Designing an antibody against an Acinetobacter DNA breaking-rejoining protein

A tyrosine on a beta strand was the landmark of this site, its ring lying among charged side chains, with a pair of valines and a proline nearby. It belonged to our target, a DNA breaking-rejoining protein from an unclassified Acinetobacter, possibly just one domain of it. Nobody measured binding here: every structure and every outcome came from computational prediction.

The target sequence: MKFILIFVLILSGCSNIQNGIFLTKELPTAKLNQKYYFEIKMKEQGIIQDKFYVETNINKESGLVVVPNQGVNFMHSSTIIEGTPKNVGEYNIHISGVARSGLKKFDKTFILIVNE

The starting antibody Fv, heavy and light variable domains: VH: DVQLQESGPSLVKPSQTLSLTCSVTGDSISDGSWSWIRKFPGNRLEYMGYVRYKGNTYYNPSLKSRISITRDTSKNQYYLDLNSVTTEDTATYYCANYHLSYWGQGTLVTVSA VL: DIVLTQSPATLSVTPGNSVSLSCRASQSVHSALHWYQQKSHESPRLLIKFASQSASGIPSRFSGSGSGTDFTLSINSVETEDFGMYFCQQRLDNPRTFGGGTKLEIK

Folding the sequences together gives this model.
């Protein structure tokens, strides 16, 4: 008697996230009512523009803005956070996408802490 | 080749919920963010919001108490629900990717008694 | 909300001539401004990303310039297929907002 058991091994959760594209590890803390400028830098590998996402809870009331800094064909990419924060607290900047080189996925959340 | 297609009713009565479906082919909605936009008579465009992977959403504050954007990744579809509609919600509704580089054909929804 | 003001509202041009369309933001959007074309009975089509970068498949007669608050879409040697509506959109701040549009029509 032959039972052919086809095990489809679904290795779920094996997202091949390779955040090595980020040269920036973490954001420096900000101080309330003091000018802040920081550039989240990425390696010069290029990114696929229709697969690049920046999401944040920074809004206009925060005193901060998240500014895209994209080179021609997204070969040089960075994300700038600048302004003068008006509120103590914590902000998230989530950057995700696909690099051209090797079609490697990246997915990283940067935390901006605003202290007194 | 990414394609988006809106479907749903073309006529909705005031106070009802407007419900639309966007069917996506050529890409998986499990990754990325997916948008709804509408165009009113007179050519005014309004960005309504998006749903992101893991189910996170953004809604235009002008619609926040009335709008819901959801998805079903097994069907590769995402949805717009707009509650308590009035005649001022008459518009052509579009689904589009986050970057607005791919758009559906649009569907005219008229809100009329 | 960031308000985008497009001018002129209507622009009449003879095919073969060149035109410039203006978009002015109520506050700086840096370079986070996109341009879209919408012909009659069609969906919007992305033309220009980040003020000056052509989208895929867009003819070279379309170009964009500007930063901050003042932006221009230029169309060199307008063709008959170019008539329709043109919209700018800022993507710096939520909600993302659109301009009121410029209608490009045959003179």
């Amino acid at each position: 008697m032959k039972f052919i058991l086809i095990f489809v091994l679904i290795l779920s959760g094996c997202s091949n996230i390779q955040n090595g594209i980020f040269l920036t590890k973490e954001l420096p803390t900000a101080k309330l009512n003091q000018k802040y400028y920081f550039e989240i830098k990425m390696k010069e590998q290029g990114i696929i523009q229709d697969k690049f996402y920046v999401e944040t809870n920074i809004n206009k009331e925060s005193g901060l803005v998240v500014v895209p800094n994209q080179g021609v064909n997204f070969m040089h990419s960075s994300t700038i956070i600048e302004g003068t924060p008006k509120n103590v607290g914590e902000y998230n900047i989530h950057i995700s996408g696909v690099a051209r080189s090797g079609l490697k996925k990246f997915d990283k959340t940067f935390i901006l802490i605003v202290n007194e | 080749d990414v394609q988006l297609q809106e479907s749903g009713p073309s006529l909705v009565k005031p106070s009802q919920t407007l419900s639309l479906t966007c069917s996506v082919t050529g890409d998986s909605i499990s990754d990325g963010s997916w948008s709804w936009i509408r165009k009113f008579p007179g050519n005014r465009l309004e960005y309504m919001g998006y749903v992101r992977y893991k189910g996170n959403t953004y809604y235009n504050p002008s619609l926040k108490s009335r709008i819901s954007i959801t998805r079903d990744t097994s069907k590769n579809q995402y949805y717009l629900d707009l509650n308590s509609v009035t005649t001022e919600d008459t518009a052509t509704y579009y689904c589009a990717n986050y970057h607005l580089s791919y758009w559906g054909q649009g569907t005219l929804v008229t809100v009329s008694a | 909300d960031i308000v985008l003001t497009q001018s002129p509202a209507t622009l009449s041009v003879t095919p073969g001539n060149s035109v410039s369309l203006s978009c002015r933001a109520s506050q700086s959007v840096h370079s986070a401004l996109h341009w879209y074309q919408q012909k009659s009975h069609e969906s919007p089509r992305l033309l220009i990303k980040f003020a000056s970068q052509s989208a895929s498949g867009i003819p070279s007669r379309f170009s964009g310039s500007g930063s901050g608050t003042d932006f221009t879409l230029s169309i060199n040697s307008v063709e008959t297929e170019d008539f329709g509506m043109y919209f700018c959109q800022q993507r710096l701040d939520n909600p993302r907002t659109f301009g009121g549009g410029t209608k490009l029509e045959i003179k």

Residues were numbered sequentially along each chain, not by an antibody scheme. At the start, heavy S33, R52, Y98 and H99 surrounded that tyrosine, target Y53. Heavy D27, D31 and R52 formed salt bridges with target K51, K105 and E55, respectively, while the light chain lay against target V65, V67 and P68. A script chose the mutations, and each trial was built on and compared with the best design so far, the template.

Trial 1. Where heavy G32A was made, predicted affinity slipped. Glycine and alanine alike only grazed target Y53 from CDR-H1. Heavy S33 gained a backbone hydrogen bond to that tyrosine, but heavy Y50 stopped packing against target E55. The added methyl group may have nudged the neighboring loops. We kept the template.

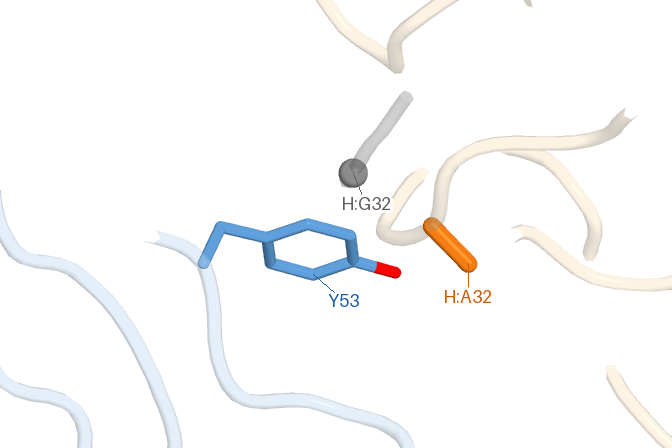
Heavy G32A beside target Y53, with the old side chain in gray, the new one in orange and target residues in blue, as in all the close-ups. These views use one predicted model apiece and draw its polar contacts as dashes; the text goes by what most predictions agree on, which may be fewer bonds.

Trial 2. Carrying heavy D31S, the binder was severely impaired in predicted binding. The aspartate, in CDR-H1, had paired with target K105; with serine, the complex could not be placed reliably. A short, neutral side chain cannot form a salt bridge, so that charge pair was probably an anchor. The mutation was dropped.

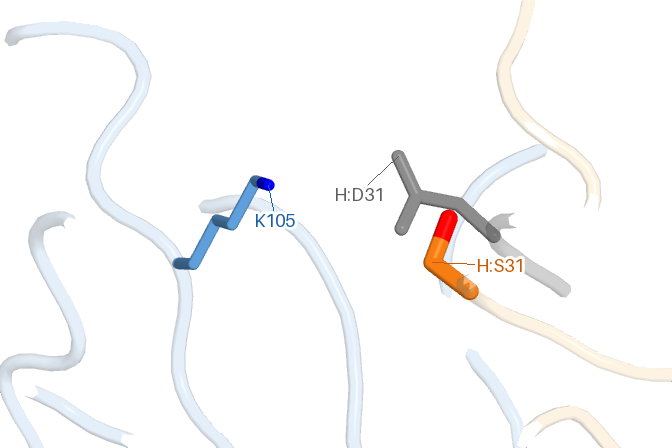
Heavy D31S with target K105.

Trial 3. For heavy Y98K, the computed verdict on binding was much worse. This CDR-H3 tyrosine had rested against target Y53, and the lysine variant gave no trustworthy pose. A positive charge may have been unwelcome there, though without a pose that remained a guess. The template stood.

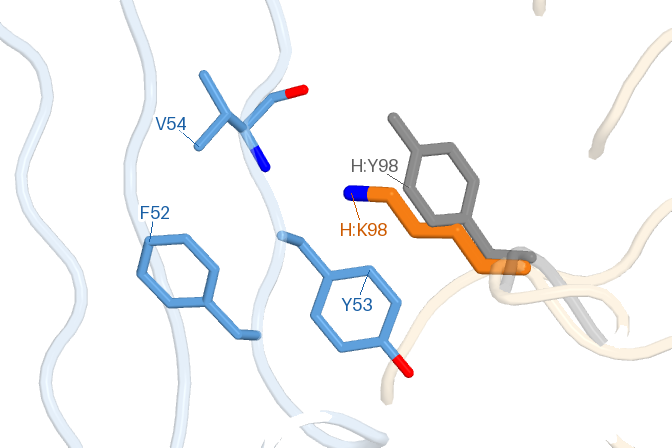
Heavy Y98K, laid onto the earlier design's pose, with target F52, Y53 and V54.

Trial 4. With heavy S33H and H99S, predicted affinity decreased sharply relative to the template. Heavy S33 had packed against target Y53. Heavy H99, in CDR-H3, had done more, hydrogen bonding to the backbone of target Q49 and F52 and packing against target D50 and Y53. No dependable pose remained. Serine could hardly replace all that the histidine did, but this pair did not isolate either mutation, and both were discarded.

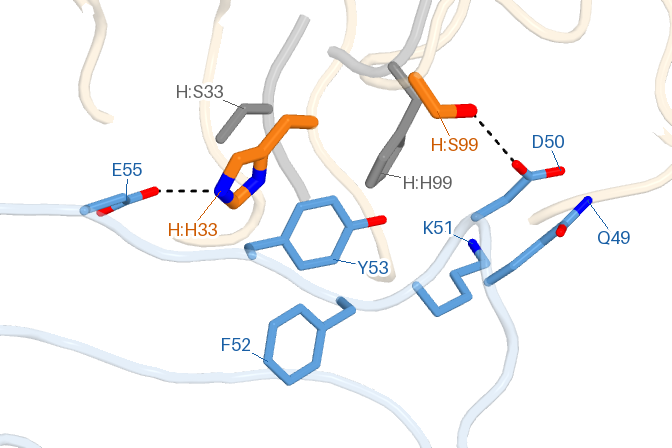
Heavy H99S and S33H with target Q49, D50, K51, F52, Y53 and E55.

Trial 5. In the variant with heavy Y102I and light D93T, modelled recognition of the target was intact, and about the same as before. Heavy 102, in CDR-H3, went from brushing target D50 to no lasting contact. Light 93, in CDR-L3, traded packing against target K60 for a faint touch on target V65, which light L92 stopped packing against. Both positions seemed peripheral, and we kept the template.

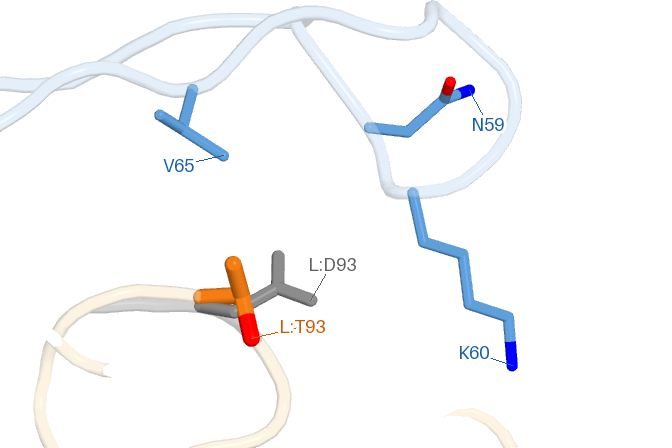
Light D93T with target N59, K60 and V65.

Trial 6. Where heavy D27Q and G32W were made, predicted affinity fell steeply. Glutamine removed the charge that had paired with target K51, and tryptophan put a large ring where glycine had just reached target Y53. Either could explain why no reliable pose emerged. Neither was kept.

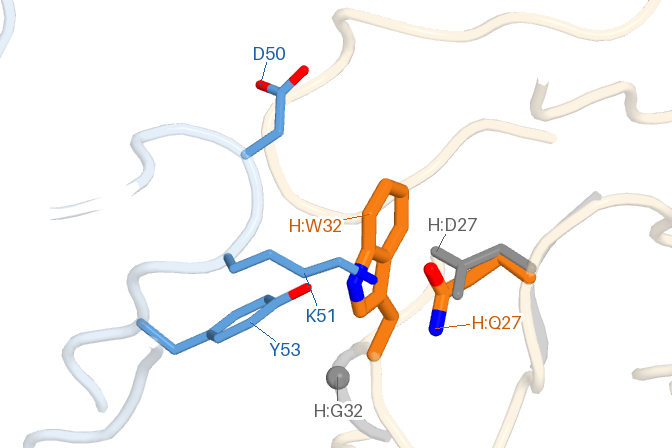
Heavy G32W and D27Q, laid onto the earlier design's pose, with target D50, K51 and Y53.

Trial 7. Carrying heavy G32K and light K49Q, the binder was badly impaired in computed binding. Light K49, a framework residue, had packed against and hydrogen bonded to target Q49. Again the pose was uncertain. A long side chain at heavy 32 may have crowded the loop, but the light mutation could equally have contributed. The template stayed.

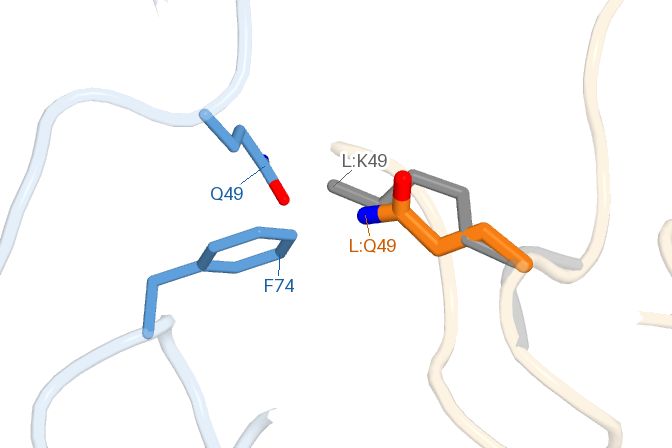
Light K49Q, laid onto the earlier design's pose, with target Q49 and F74.

Trial 8. For heavy G32A with S33H, the predicted verdict on binding was improved. Alanine still only grazed target Y53. The histidine packed against it, as serine had, and added a backbone hydrogen bond to it and a hydrogen bond to target E55. The pose shifted: light H30 moved from target V67 to V65, light A32 left target P68, and heavy H99 lost its bond to the target Q49 backbone. Since G32A alone had hurt, the histidine, a ring that can also hydrogen bond, apparently made the difference beside alanine. This became the template.

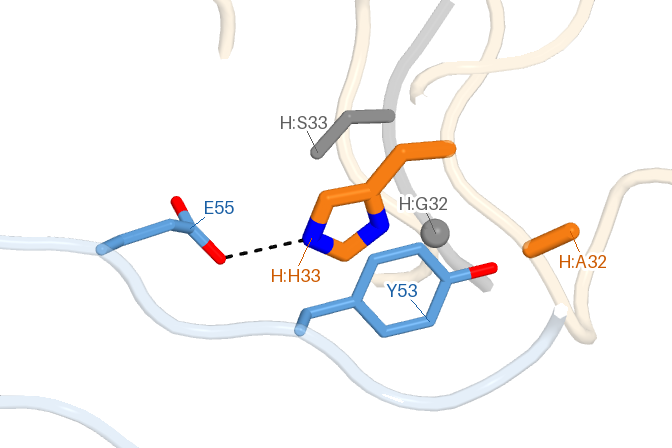
Heavy S33H and G32A with target Y53 and E55.

Trial 9. With light H30Y and D93L, predicted affinity increased. In CDR-L1, histidine had packed only against target V65; tyrosine covered target V65 and V67 and hydrogen bonded to target E82. A longer ring with a hydroxyl tip suited a hydrophobic patch edged by an acid. Light 93 lost its faint touches on target N59 and K60. Heavy Y53 now packed against target Y53, and heavy H99 regained the target Q49 backbone. The new tyrosine was the likelier cause, though it was not tested alone. Both mutations went forward.

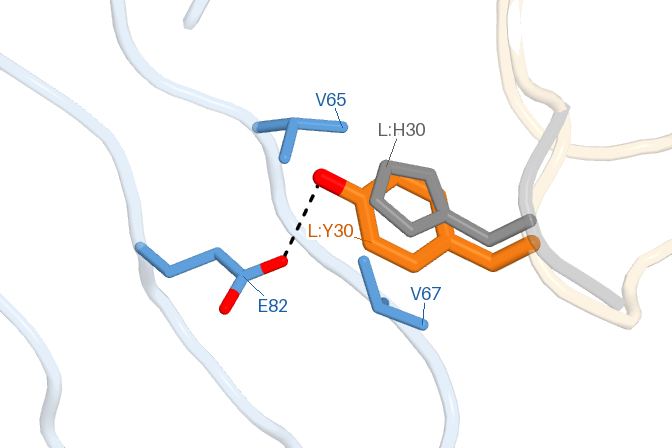
Light H30Y with target V65, V67 and E82, the old binder laid onto the new pose.

Trial 10. In the heavy Y53W variant, computed recognition was essentially unchanged. This CDR-H2 tyrosine had packed against target Y53 and S96 and hydrogen bonded to target D107. Tryptophan kept the packing and reached target G97, but lost the bond. Extra surface perhaps offset the missing hydroxyl. We kept tyrosine.

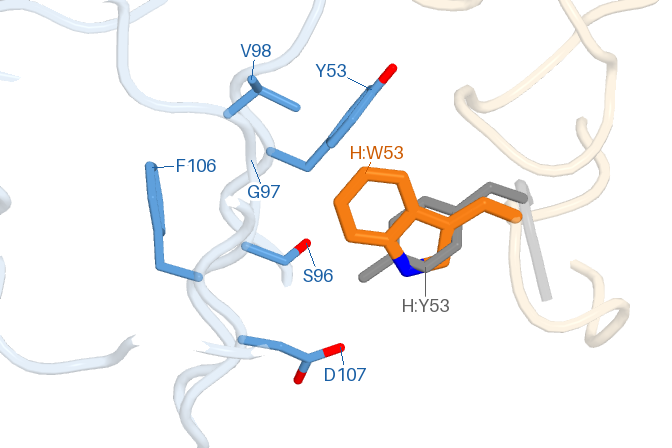
Heavy Y53W with target Y53, S96, G97, V98, F106 and D107.

Trial 11. Where light K49H and F50S were made, predicted affinity declined. Histidine preserved the hydrogen bond to target Q49. Serine, however, gave up the packing that the CDR-L2 phenylalanine had made against target P68 and Q70, and heavy H99 came away from target Y53. Losing the ring was a plausible, unproven cause. Both were dropped.

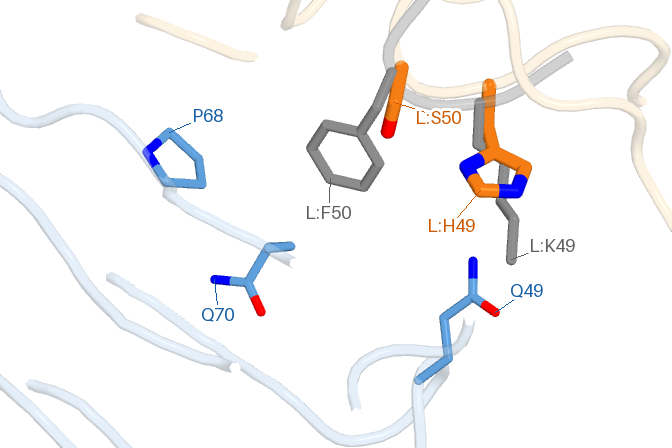
Light K49H and F50S with target Q49, P68 and Q70.

Trial 12. Carrying heavy A32G and H33S, the binder was about level with the template in predicted binding. These reversions cost alanine's packing against target K51 and the backbone bond from heavy 33 to target Y53, although serine still packed there and bonded to target E55. Heavy Y50 and Y53 lost contacts, while heavy R52 gained target H94 and heavy Y98 the target V54 backbone. With the altered light chain, either pair seemed workable. The template kept alanine and histidine.

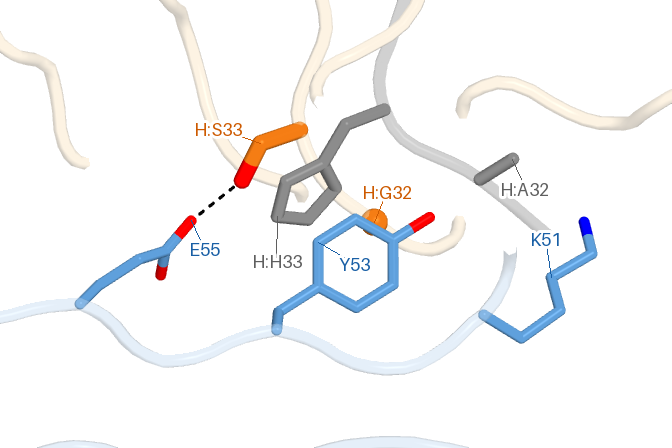
Heavy H33S and A32G with target K51, Y53 and E55.

Trial 13. For heavy Y98E, the modelled verdict on binding was improved. Glutamate packed against target Y53, as tyrosine had, so the ring was dispensable. Heavy S30 gained a backbone hydrogen bond to target K105, and light Q53 bonded to target Q49; heavy H33 lost target E55, and heavy Y53 its packing against target Y53 and S96. The contrast with lysine, tried on an earlier template, suggested a preference for negative over positive charge, but no salt bridge appeared, and the contacts did not clearly explain the gain. This became the template.

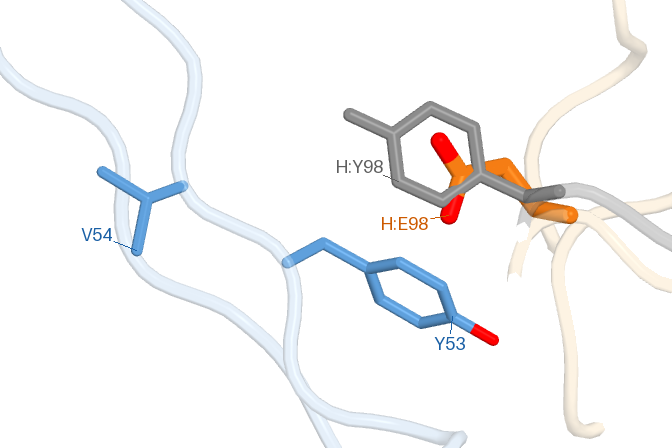
Heavy Y98E with target Y53 and V54.

Trial 14. With heavy H33S alone, predicted affinity decreased greatly. Serine kept both the packing and the backbone bond to target Y53. The losses lay elsewhere: heavy S30 and D31 let go of target K105, and heavy Y50 lost its bond to target E55, while heavy R52 and Y53 gained contacts around target Y53. Serine had been tolerated beside heavy G32 but had now fared poorly twice beside A32, so histidine may have held the alanine-bearing loop in place. We kept it.

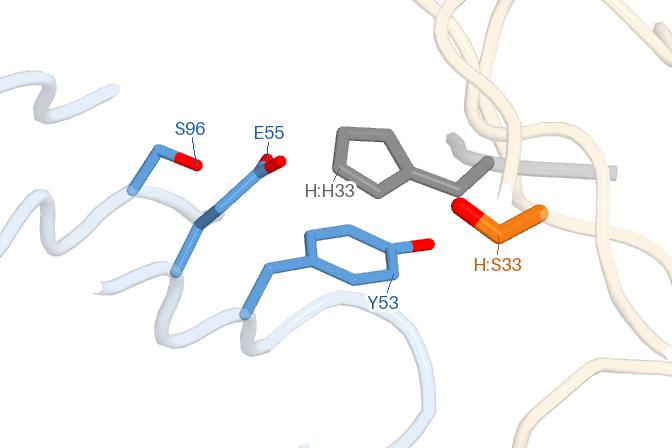
Heavy H33S with target Y53, E55 and S96.

Trial 15. In the variant with heavy A32I and light F50V, predicted recognition was far poorer, with no credible pose. Heavy A32 had packed against target K51, whereas light F50 had no stable contact in this template. That pointed toward the branched isoleucine crowding CDR-H1, without clearing the valine. The template stood.

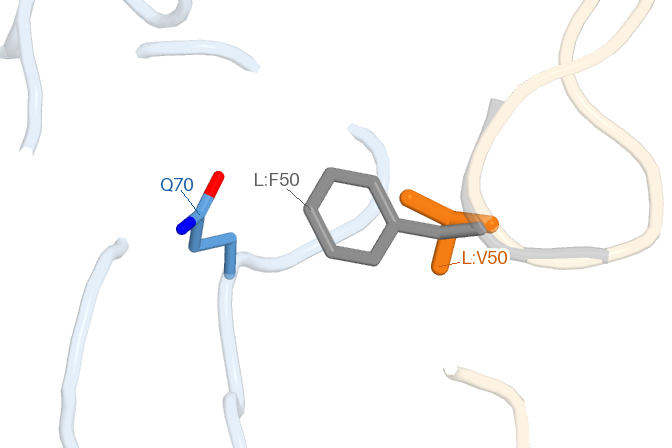
Light F50V with target Q70.

Trial 16. Where light A32Q and Q53L were made, predicted affinity climbed. In CDR-L1, alanine had made no lasting contact; glutamine was long enough to pack against target P68 and hydrogen bond to its backbone. In CDR-L2, leucine gave up the bond to target Q49 and only brushed target Q49 and F74. Light K49 and F50 now packed against target Q49, and light L92 against target V67. The new glutamine offered the simplest explanation, though the mutations were never separated. Both were kept.

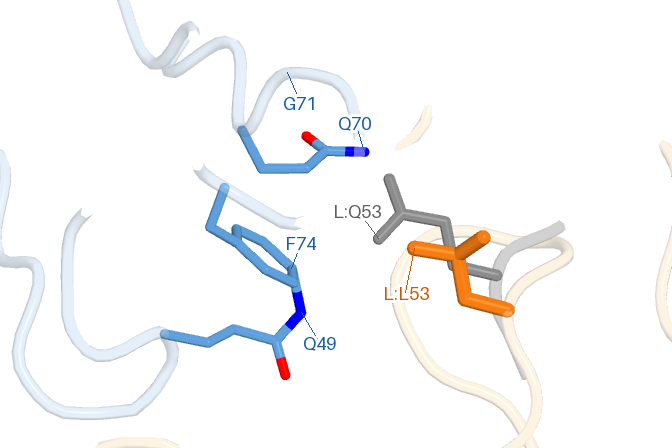
Light Q53L with target Q49, Q70, G71 and F74.

That design was the best overall, with a confidently modelled interface and far better predicted binding than the start. It carried heavy G32A, S33H and Y98E, and light H30Y, A32Q, Q53L and D93L.

The final sequences: VH: DVQLQESGPSLVKPSQTLSLTCSVTGDSISDAHWSWIRKFPGNRLEYMGYVRYKGNTYYNPSLKSRISITRDTSKNQYYLDLNSVTTEDTATYYCANEHLSYWGQGTLVTVSA VL: DIVLTQSPATLSVTPGNSVSLSCRASQSVYSQLHWYQQKSHESPRLLIKFASLSASGIPSRFSGSGSGTDFTLSINSVETEDFGMYFCQQRLLNPRTFGGGTKLEIK

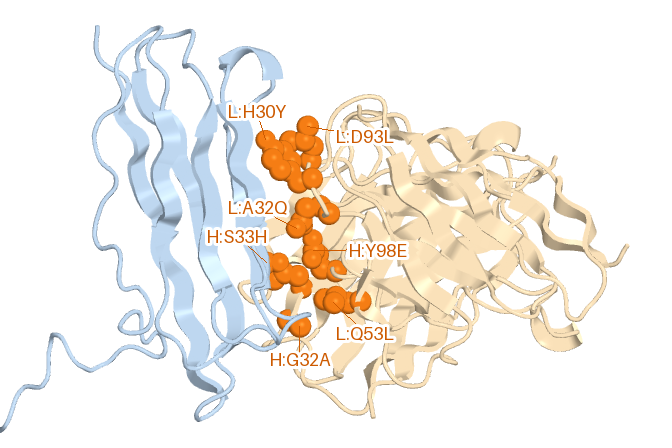
The whole final complex, with the target in pale blue, the binder in pale orange and side chains that differ from the start as orange spheres.

So what did this target want? The predictions favored enclosing target Y53 with histidines at heavy 33 and 99 and glutamate at heavy 98. Around that center they favored complementary charges: heavy D31 for target K105, heavy D27 for target K51, heavy R52 for target E55 and heavy K54 for target D107, though only D31 was tested alone. At heavy 53, either tyrosine or tryptophan served. On the light chain, the favored designs had tyrosine at 30 for target V65, V67 and E82, glutamine at 32 for target P68, and lysine at 49 and phenylalanine at 50 around target Q49.

The predictions argued against serine at heavy 31, lysine at heavy 98, and heavy A32 paired with S33. Variants with anything larger than alanine at heavy 32, or without heavy H99 or light F50, also fared poorly, although each carried a second mutation.